# Designing a minibinder against RibT

A leucine on a loop of the RibT protein from Fructilactobacillus florum lies where two helices of a 64-residue minibinder meet the target. Nearby are a phenylalanine, a valine and an arginine on the target's strands, and a pair of serines on another loop.

Target sequence: MLYKYQDDNKRIAMGILSLAKVRDRADYLEQELHWYNDSKQRNLYLWRDQFNNWAGVIGTESFSSCLVVRRITLTPDVNTVFNIFNVLDDLKQLYPDIPLQGTLATQNYLNTWEQNNERKNA

Starting binder: MASKEDRREIIKISVEDFLEELKEDGSELTLEKFIELANKIKKTYGYDVDPFFIVSVYERYKLR

Predicted structure:
């Protein structure tokens, strides 16, 4: 389940990013959190898994014709294809009318998710 | 469903993200890294990106 990031949740977000070893240094993690706040087109979300644990940080950027998924970071204990699909399902529920696109870091998650959706519908 | 303009911008931000990773590692955009980046874009999106587009993004990135 997705929750819009607030500055009150900074320690949770940094904890998740640190456990996932996203960056070597905390100042780089703080710079990224600030960068998301610098633009109304960028959004950051915290994600709770099915057991209601804080387990993910999800970053997006709105373009005119799509929503770009810039970051999907799950803690190592829940970093599975199943939970990545749950994150993408939750994002699609928030943005049902806009196509999702990825960067070099995330497009493969989206491709696999789309293939799985086609398989379910076949 | 993304417009052509948005697809170009997505490639631009992917190039910028790659360049930011190099900067954090203390690495430079060597010819080897340039080829790696172009190959990743092709594999990920199915496009043969214009190398001059990558160069133009890199030149603007360096001014930051």
């Amino acid at each position: 389940m997705l929750y819009k990031y607030q500055d009150d949740n900074k320690r949770i977000a940094m904890g998740i990013l640190s456990l996932a070893k996203v960056r070597d240094r905390a100042d780089y993690l703080e710079q990224e959190l600030h960068w998301y706040n610098d633009s109304k087109q960028r959004n950051l979300y915290l994600w709770r898994d099915q057991f209601n644990n804080w387990a993910g940080v999800i970053g997006t950027e709105s373009f005119s014709s799509c929503l770009v998924v810039r970051r999907i970071t799950l803690t190592p204990d829940v970093n599975t294809v199943f939970n990545i699909f749950n994150v993408l399902d939750d994002l699609k529920q928030l943005y049902p009318d806009i196509p999702l696109q990825g960067t070099l870091a995330t497009q493969n998650y989206l491709n696999t998710w789309e293939q799985n959706n086609e398989r379910k519908n076949a | 469903m993304a417009s052509k303009e948005d697809r170009r911008e997505i490639i631009k931000i992917s190039v910028e993200d790659f360049l930011e990773e190099l900067k954090e590692d203390g690495s430079e955009l060597t010819l080897e890294k340039f080829i790696e980046l172009a190959n990743k874009i092709k594999k990920t999106y199915g496009y043969d990106v214009d190398p001059f587009f990558i160069v133009s993004v890199y030149e603007r990135y360096k001014l930051r």

All structures here are computed, and every effect reported is a prediction drawn from the modelled interface, with nothing measured. Each design is made from the best one so far, called the parent, and compared with it. Residues belong to the binder unless marked as the target's.

## 1. I13F

Q: Does I13F favour binding or disfavour it?

A: It is predicted to disfavour it. In helix 1, I13 rests against target R70 and T103. Phenylalanine keeps both and also reaches target F63 and V68, but I10 loses V68, and A2 loses target C66 and Q101. The larger ring may gain its contacts by displacing its neighbours.

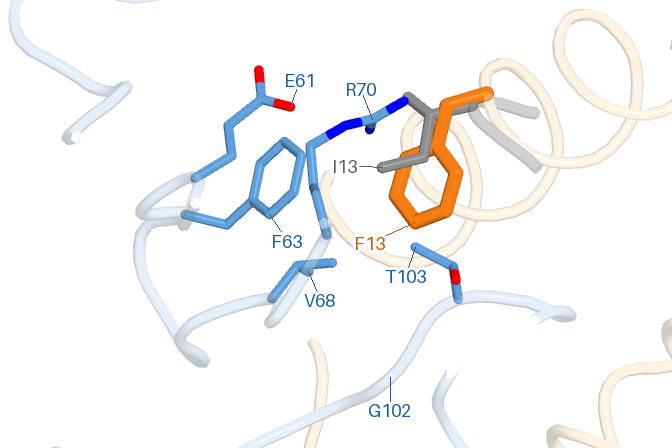
I13F beside target F63, V68, R70 and T103, with the old side chain in gray, the new one in orange and target residues in blue. Dashes in these pictures mark polar contacts in a single prediction; the discussion ignores those that don't recur across predictions.

## 2. M1K/I10T

Q: Does binding get better or worse with M1K/I10T?

A: Much worse, most likely. The terminal M1 only grazes target S65 and P99, whereas I10 in helix 1 nestles against target F63, V68 and Q101. The variant cannot be placed reliably on the target. A small, polar threonine seems ill suited to that largely nonpolar patch, but the lysine may share the blame.

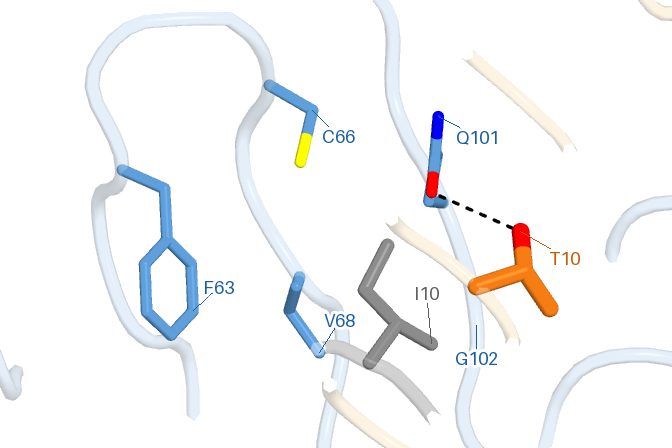
I10T with target F63, V68 and Q101.

## 3. I41M

Q: Is the binder worse than the parent after I41M?

A: No, it is expected to bind about the same. Either side chain at this helix 2 position touches target L104. T44 gains a backbone hydrogen bond to target N111, while Y45 loses its contact with L104 and its bond to the target T103 backbone. These shifts may cancel, and the parent stays.

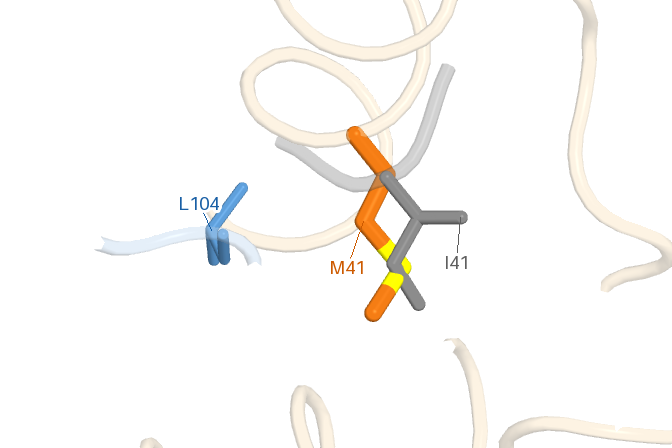
I41M next to target L104.

## 4. D6H/L37S

Q: If D6H/L37S were made, would binding suffer?

A: Yes, predicted binding would suffer badly. D6 in helix 1 touches target F63 and hydrogen-bonds to target S64 and S65, while L37 in helix 2 just brushes target L104. No dependable arrangement emerges for the variant. Histidine may fit the serine loop poorly, or serine may weaken the binder's own fold; the pair does not tell us which.

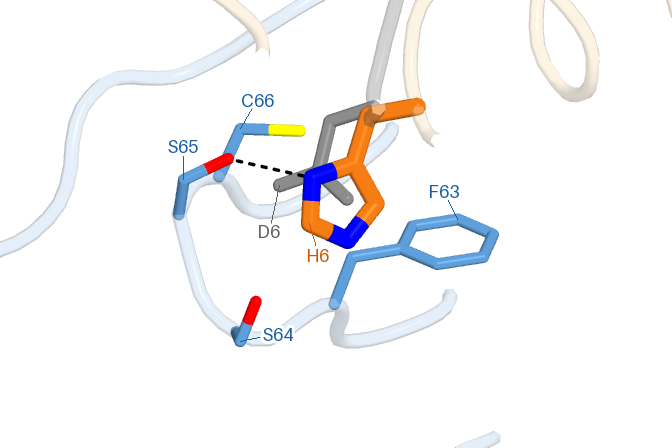
D6H with target F63, S64, S65 and C66.

## 5. I10V

Q: Does I10V improve binding?

A: No, it makes predicted binding far worse. Valine keeps target Q101 but gives up target F63 and V68. A2 also loses Q101, and I13 loses target T103. Valine is just one carbon smaller than isoleucine, which suggests that this patch is sensitive to being underfilled.

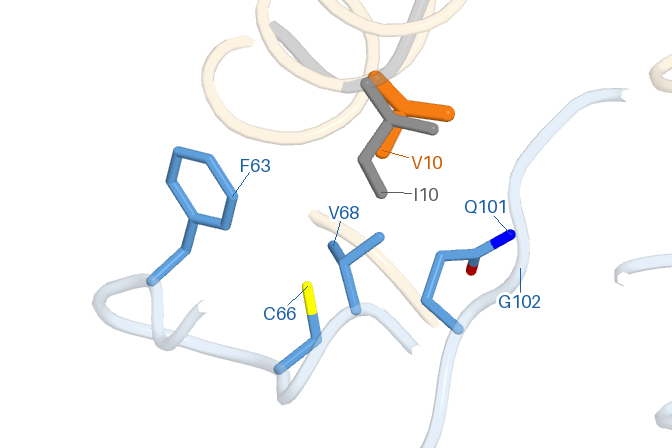
I10V with target F63, V68 and Q101.

## 6. L37N/T44I

Q: Is complex formation favoured or disfavoured by L37N/T44I?

A: Strongly disfavoured, in the model. Like leucine, N37 only skims target L104. Further along helix 2, I44 keeps threonine's contacts with target L104 and Q107 and adds target N108, while Y45 loses L104. These modest changes hardly explain so large a drop. A polar residue at 37 may unsettle the fold, but neither edit is tested alone.

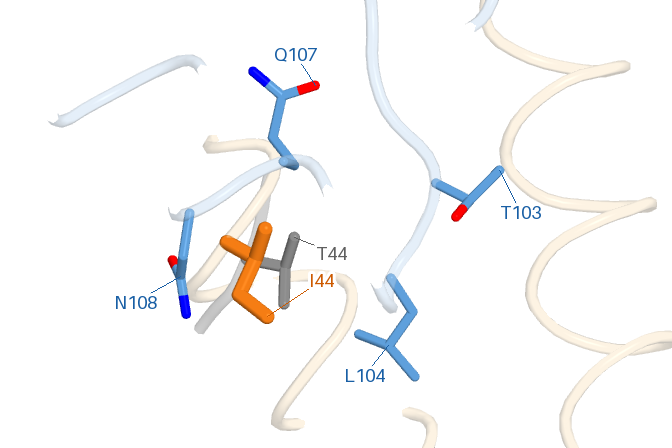
T44I with target L104, Q107 and N108.

## 7. D17N/Y45G

Q: Does D17N/Y45G favour binding or disfavour it?

A: The prediction is heavily against it. D17 in helix 1 forms a salt bridge with target R70. Y45 in helix 2 hydrogen-bonds to the backbone of target G102, T103 and L104 and leans on target T103, L104 and Q107. The variant's position on the target is uncertain. Asparagine removes the charge, and glycine removes a whole side chain and tends to loosen helices, so either could be costly.

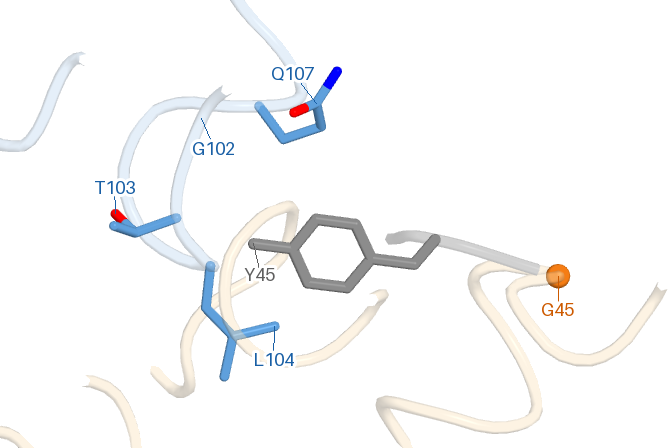
Y45G, laid onto the parent's pose, with target G102, T103, L104 and Q107.

## 8. Y45L

Q: Does binding get better or worse with Y45L?

A: Most likely neither. Leucine still touches target T103 and Q107, but loses target L104 and all of tyrosine's hydrogen bonds. Elsewhere, A2, I10 and E24 lose contact with target C66, Q101 and Y28, respectively. The hydrogen bonds at 45 thus appear dispensable when a sizeable nonpolar side chain remains. The parent keeps Y45.

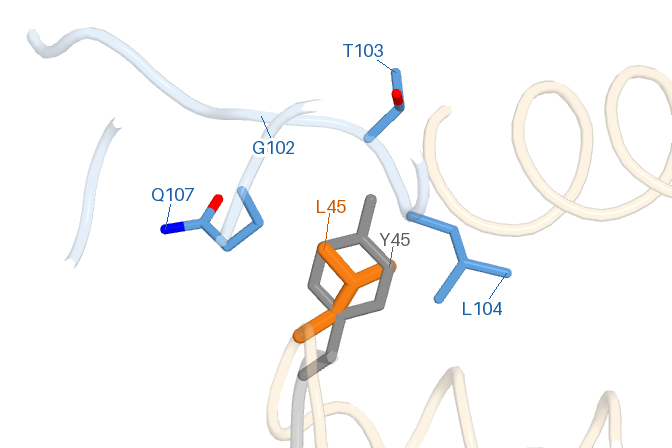
Y45L with target G102, T103, L104 and Q107.

## 9. M1I/E24V

Q: Is the binder worse than the parent after M1I/E24V?

A: Yes, it is predicted to bind worse. E24 in helix 1 forms a salt bridge with target R23 and lies against target Y28, whereas the short, uncharged valine barely reaches R23. I1 grazes only target P99, and A2 loses target C66 and Q101. Losses at either end of the interface could be responsible.

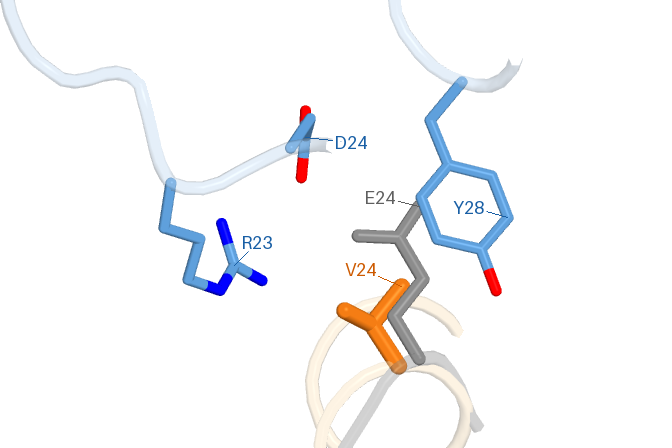
E24V with target R23, D24 and Y28.

## 10. D6T/I10L

Q: If D6T/I10L were made, would binding suffer?

A: No, it is expected to hold steady. T6 keeps a hydrogen bond to target S65 and trades target F63 and S64 for target C66 and Q101. L10 retains only Q101, A2 loses C66 and Q101, and S3 loses its backbone bond to S65.

Valine at 10 sheds the same contacts as leucine and fares far worse. Here, leucine preserves the bulk and I13 picks up target V68, which may compensate, as may T6. The parent is unchanged.

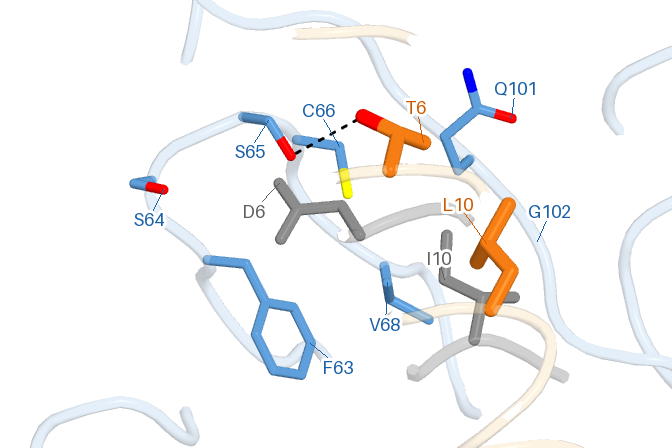
D6T/I10L with target F63, S64, S65, C66, V68 and Q101.

## 11. A2E

Q: Does A2E improve binding?

A: No, the predicted binding is much weaker. A2, in the loop before helix 1, tucks against target C66 and Q101. With glutamate, the model settles on no trustworthy complex. A long, charged side chain probably cannot sit there without crowding the target or shedding its surrounding water.

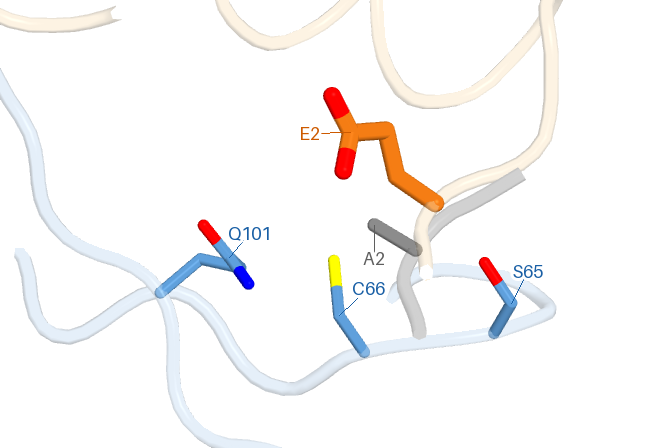
A2E with target S65, C66 and Q101.

## 12. E24D/T44L

Q: Is complex formation favoured or disfavoured by E24D/T44L?

A: It is predicted to be disfavoured. Aspartate keeps the charge at 24 but has no lasting contact with target R23 or Y28, presumably because it is too short. L44 keeps target L104 and Q107 and adds target N108 and a backbone hydrogen bond to target N111. However, I41 and Y45 both lose L104. Either lost reach at 24 or crowding at 44 could explain the result.

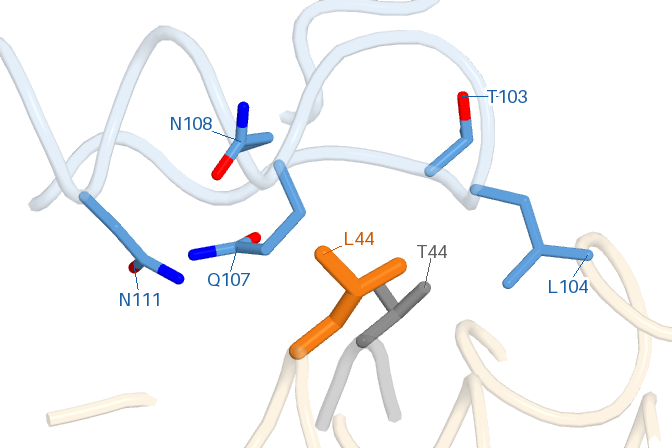
T44L with target L104, Q107, N108 and N111.

## 13. M1S

Q: Does M1S favour binding or disfavour it?

A: It favours predicted binding, and this design becomes the parent. Serine lightly touches target S65 and P99, as methionine does, and also target Q101. Further away, D25 comes close to the similarly charged target D24. The contacts do not explain the gain, though a small polar residue may suit the end of the chain.

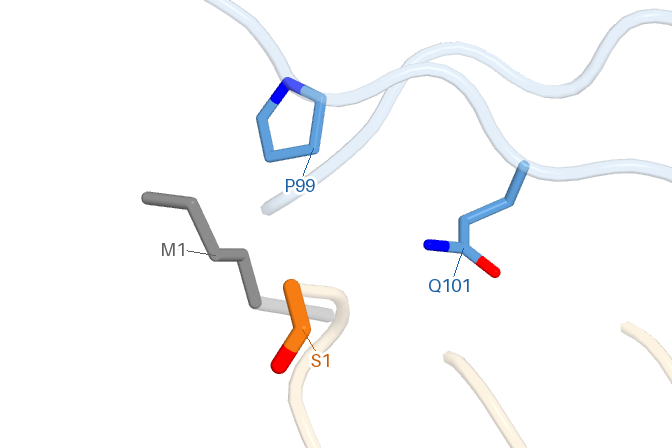
M1S with target P99 and Q101.

## 14. A2V/E24K

Q: Does binding get better or worse with A2V/E24K?

A: Better, most likely, and both edits carry forward. V2 keeps target C66 and Q101 and extends to target P99, adding nonpolar surface without glutamate's charge. K24 still reaches target Y28 and exchanges the salt bridge with target R23 for one with target D24.

D6 also gains a hydrogen bond to the target S64 backbone, and E21 replaces D25 as the acid close to target D24. Both edits make chemical sense, but their contributions cannot be separated.

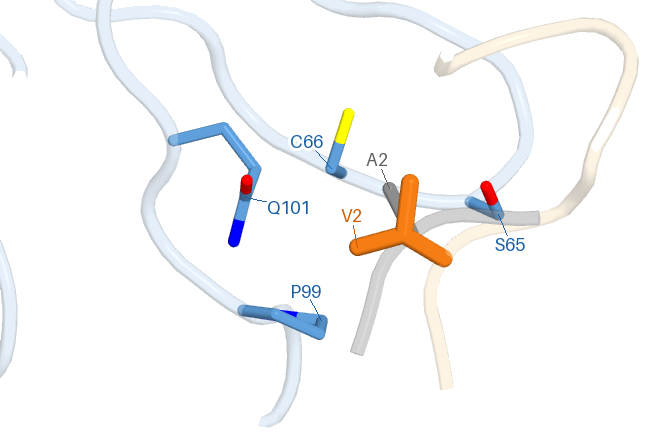
A2V with target C66, P99 and Q101.

## 15. S14N/I41L

Q: Is the binder worse than the parent after S14N/I41L?

A: No, it is predicted to bind better, so it becomes the parent. In helix 1, N14 preserves serine's contact with target L104 and its hydrogen bond to that residue's backbone, and also reaches target T103. L41 touches L104 as isoleucine does. Meanwhile V2, I10 and I13 lose target P99, F63 and T103, respectively. The pair may fit more snugly around L104, though neither edit can take the credit alone.

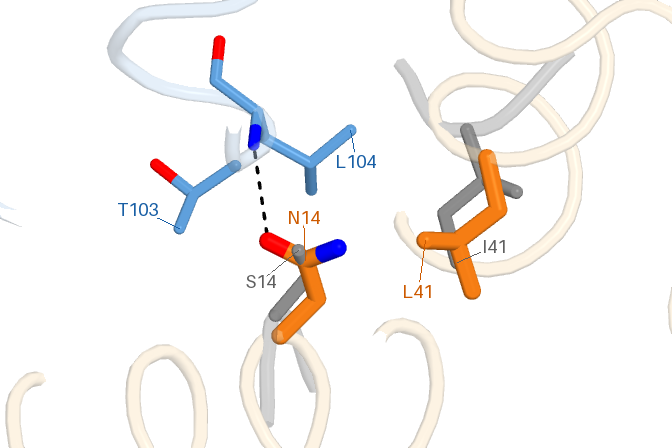
S14N/I41L with target T103 and L104.

## 16. E9M/K40S

Q: If E9M/K40S were made, would binding suffer?

A: Yes, it is expected to suffer. M9 in helix 1 touches target F63 as glutamate does, and S40 in helix 2 touches target L104 as lysine does. Y45 trades target Q107 for target T103. The contacts offer little explanation, although serine provides less surface than lysine and is less at home in a helix.

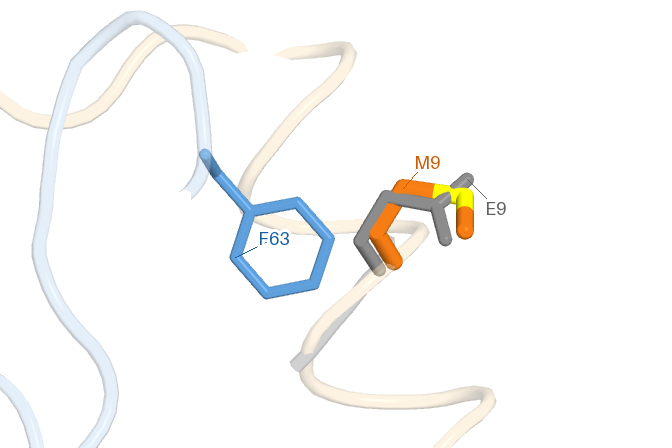
E9M next to target F63.

## 17. L19I/E59D

Q: Does L19I/E59D improve binding?

A: No, it makes predicted binding worse. Neither position 19 in helix 1 nor 59 in helix 3 keeps steady contact with the target, before or after. Isoleucine and aspartate generally favour helices less than leucine and glutamate do, so the cost may lie in the binder's own structure.

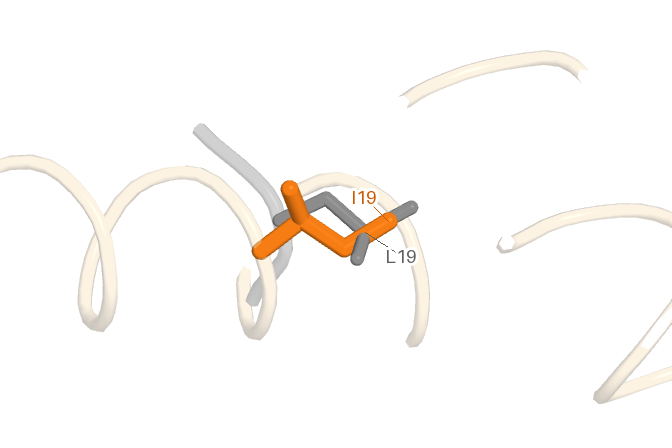
L19I, with no target residue near enough to be drawn.

## The resulting binder

The best design overall is design 15, which carries M1S/A2V/S14N/E24K/I41L. It is predicted to bind far better than the starting binder, and its interface is modelled with confidence.

Final binder: SVSKEDRREIIKINVEDFLEELKKDGSELTLEKFIELANKLKKTYGYDVDPFFIVSVYERYKLR

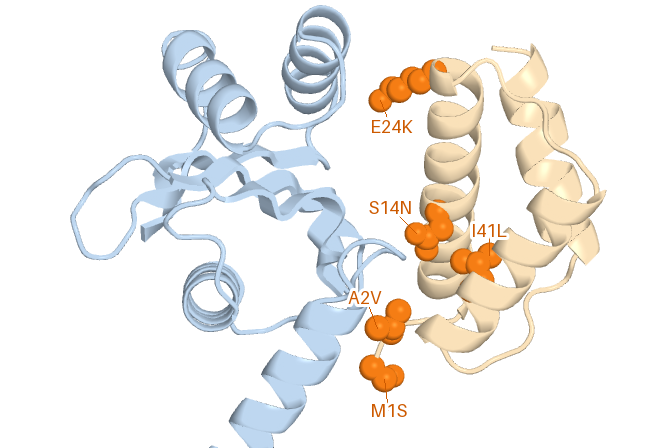
The whole final complex, with the target in pale blue, the binder in pale orange and side chains that differ from the start as orange spheres.

## What RibT wants from a binder

At the binder's N-terminus, the predictions favour serine at 1 and a compact nonpolar residue, alanine or valine, against target C66 and Q101 at 2. Position 6 suits a short hydrogen-bonding side chain facing the target's serine loop. Beside target F63, V68 and R70, they favour isoleucine at 10 and 13, with leucine at 10 tolerated alongside T6.

The best design pairs D17 with target R70 and uses the long, charged K24 to reach target D24 and Y28. It surrounds target L104 with N14, which bonds to the backbone, and with K40, L41 and T44. Position 41 accepts several nonpolar side chains, and 45 accepts tyrosine or leucine.

The clearest things to avoid, by these predictions, are glutamate at 2, valine at 10 and phenylalanine at 13. Paired edits also suggest caution with short residues at 24, polar ones at 37, bulkier ones at 44, glycine at 45 and substitutions that weaken the helices, even away from the interface.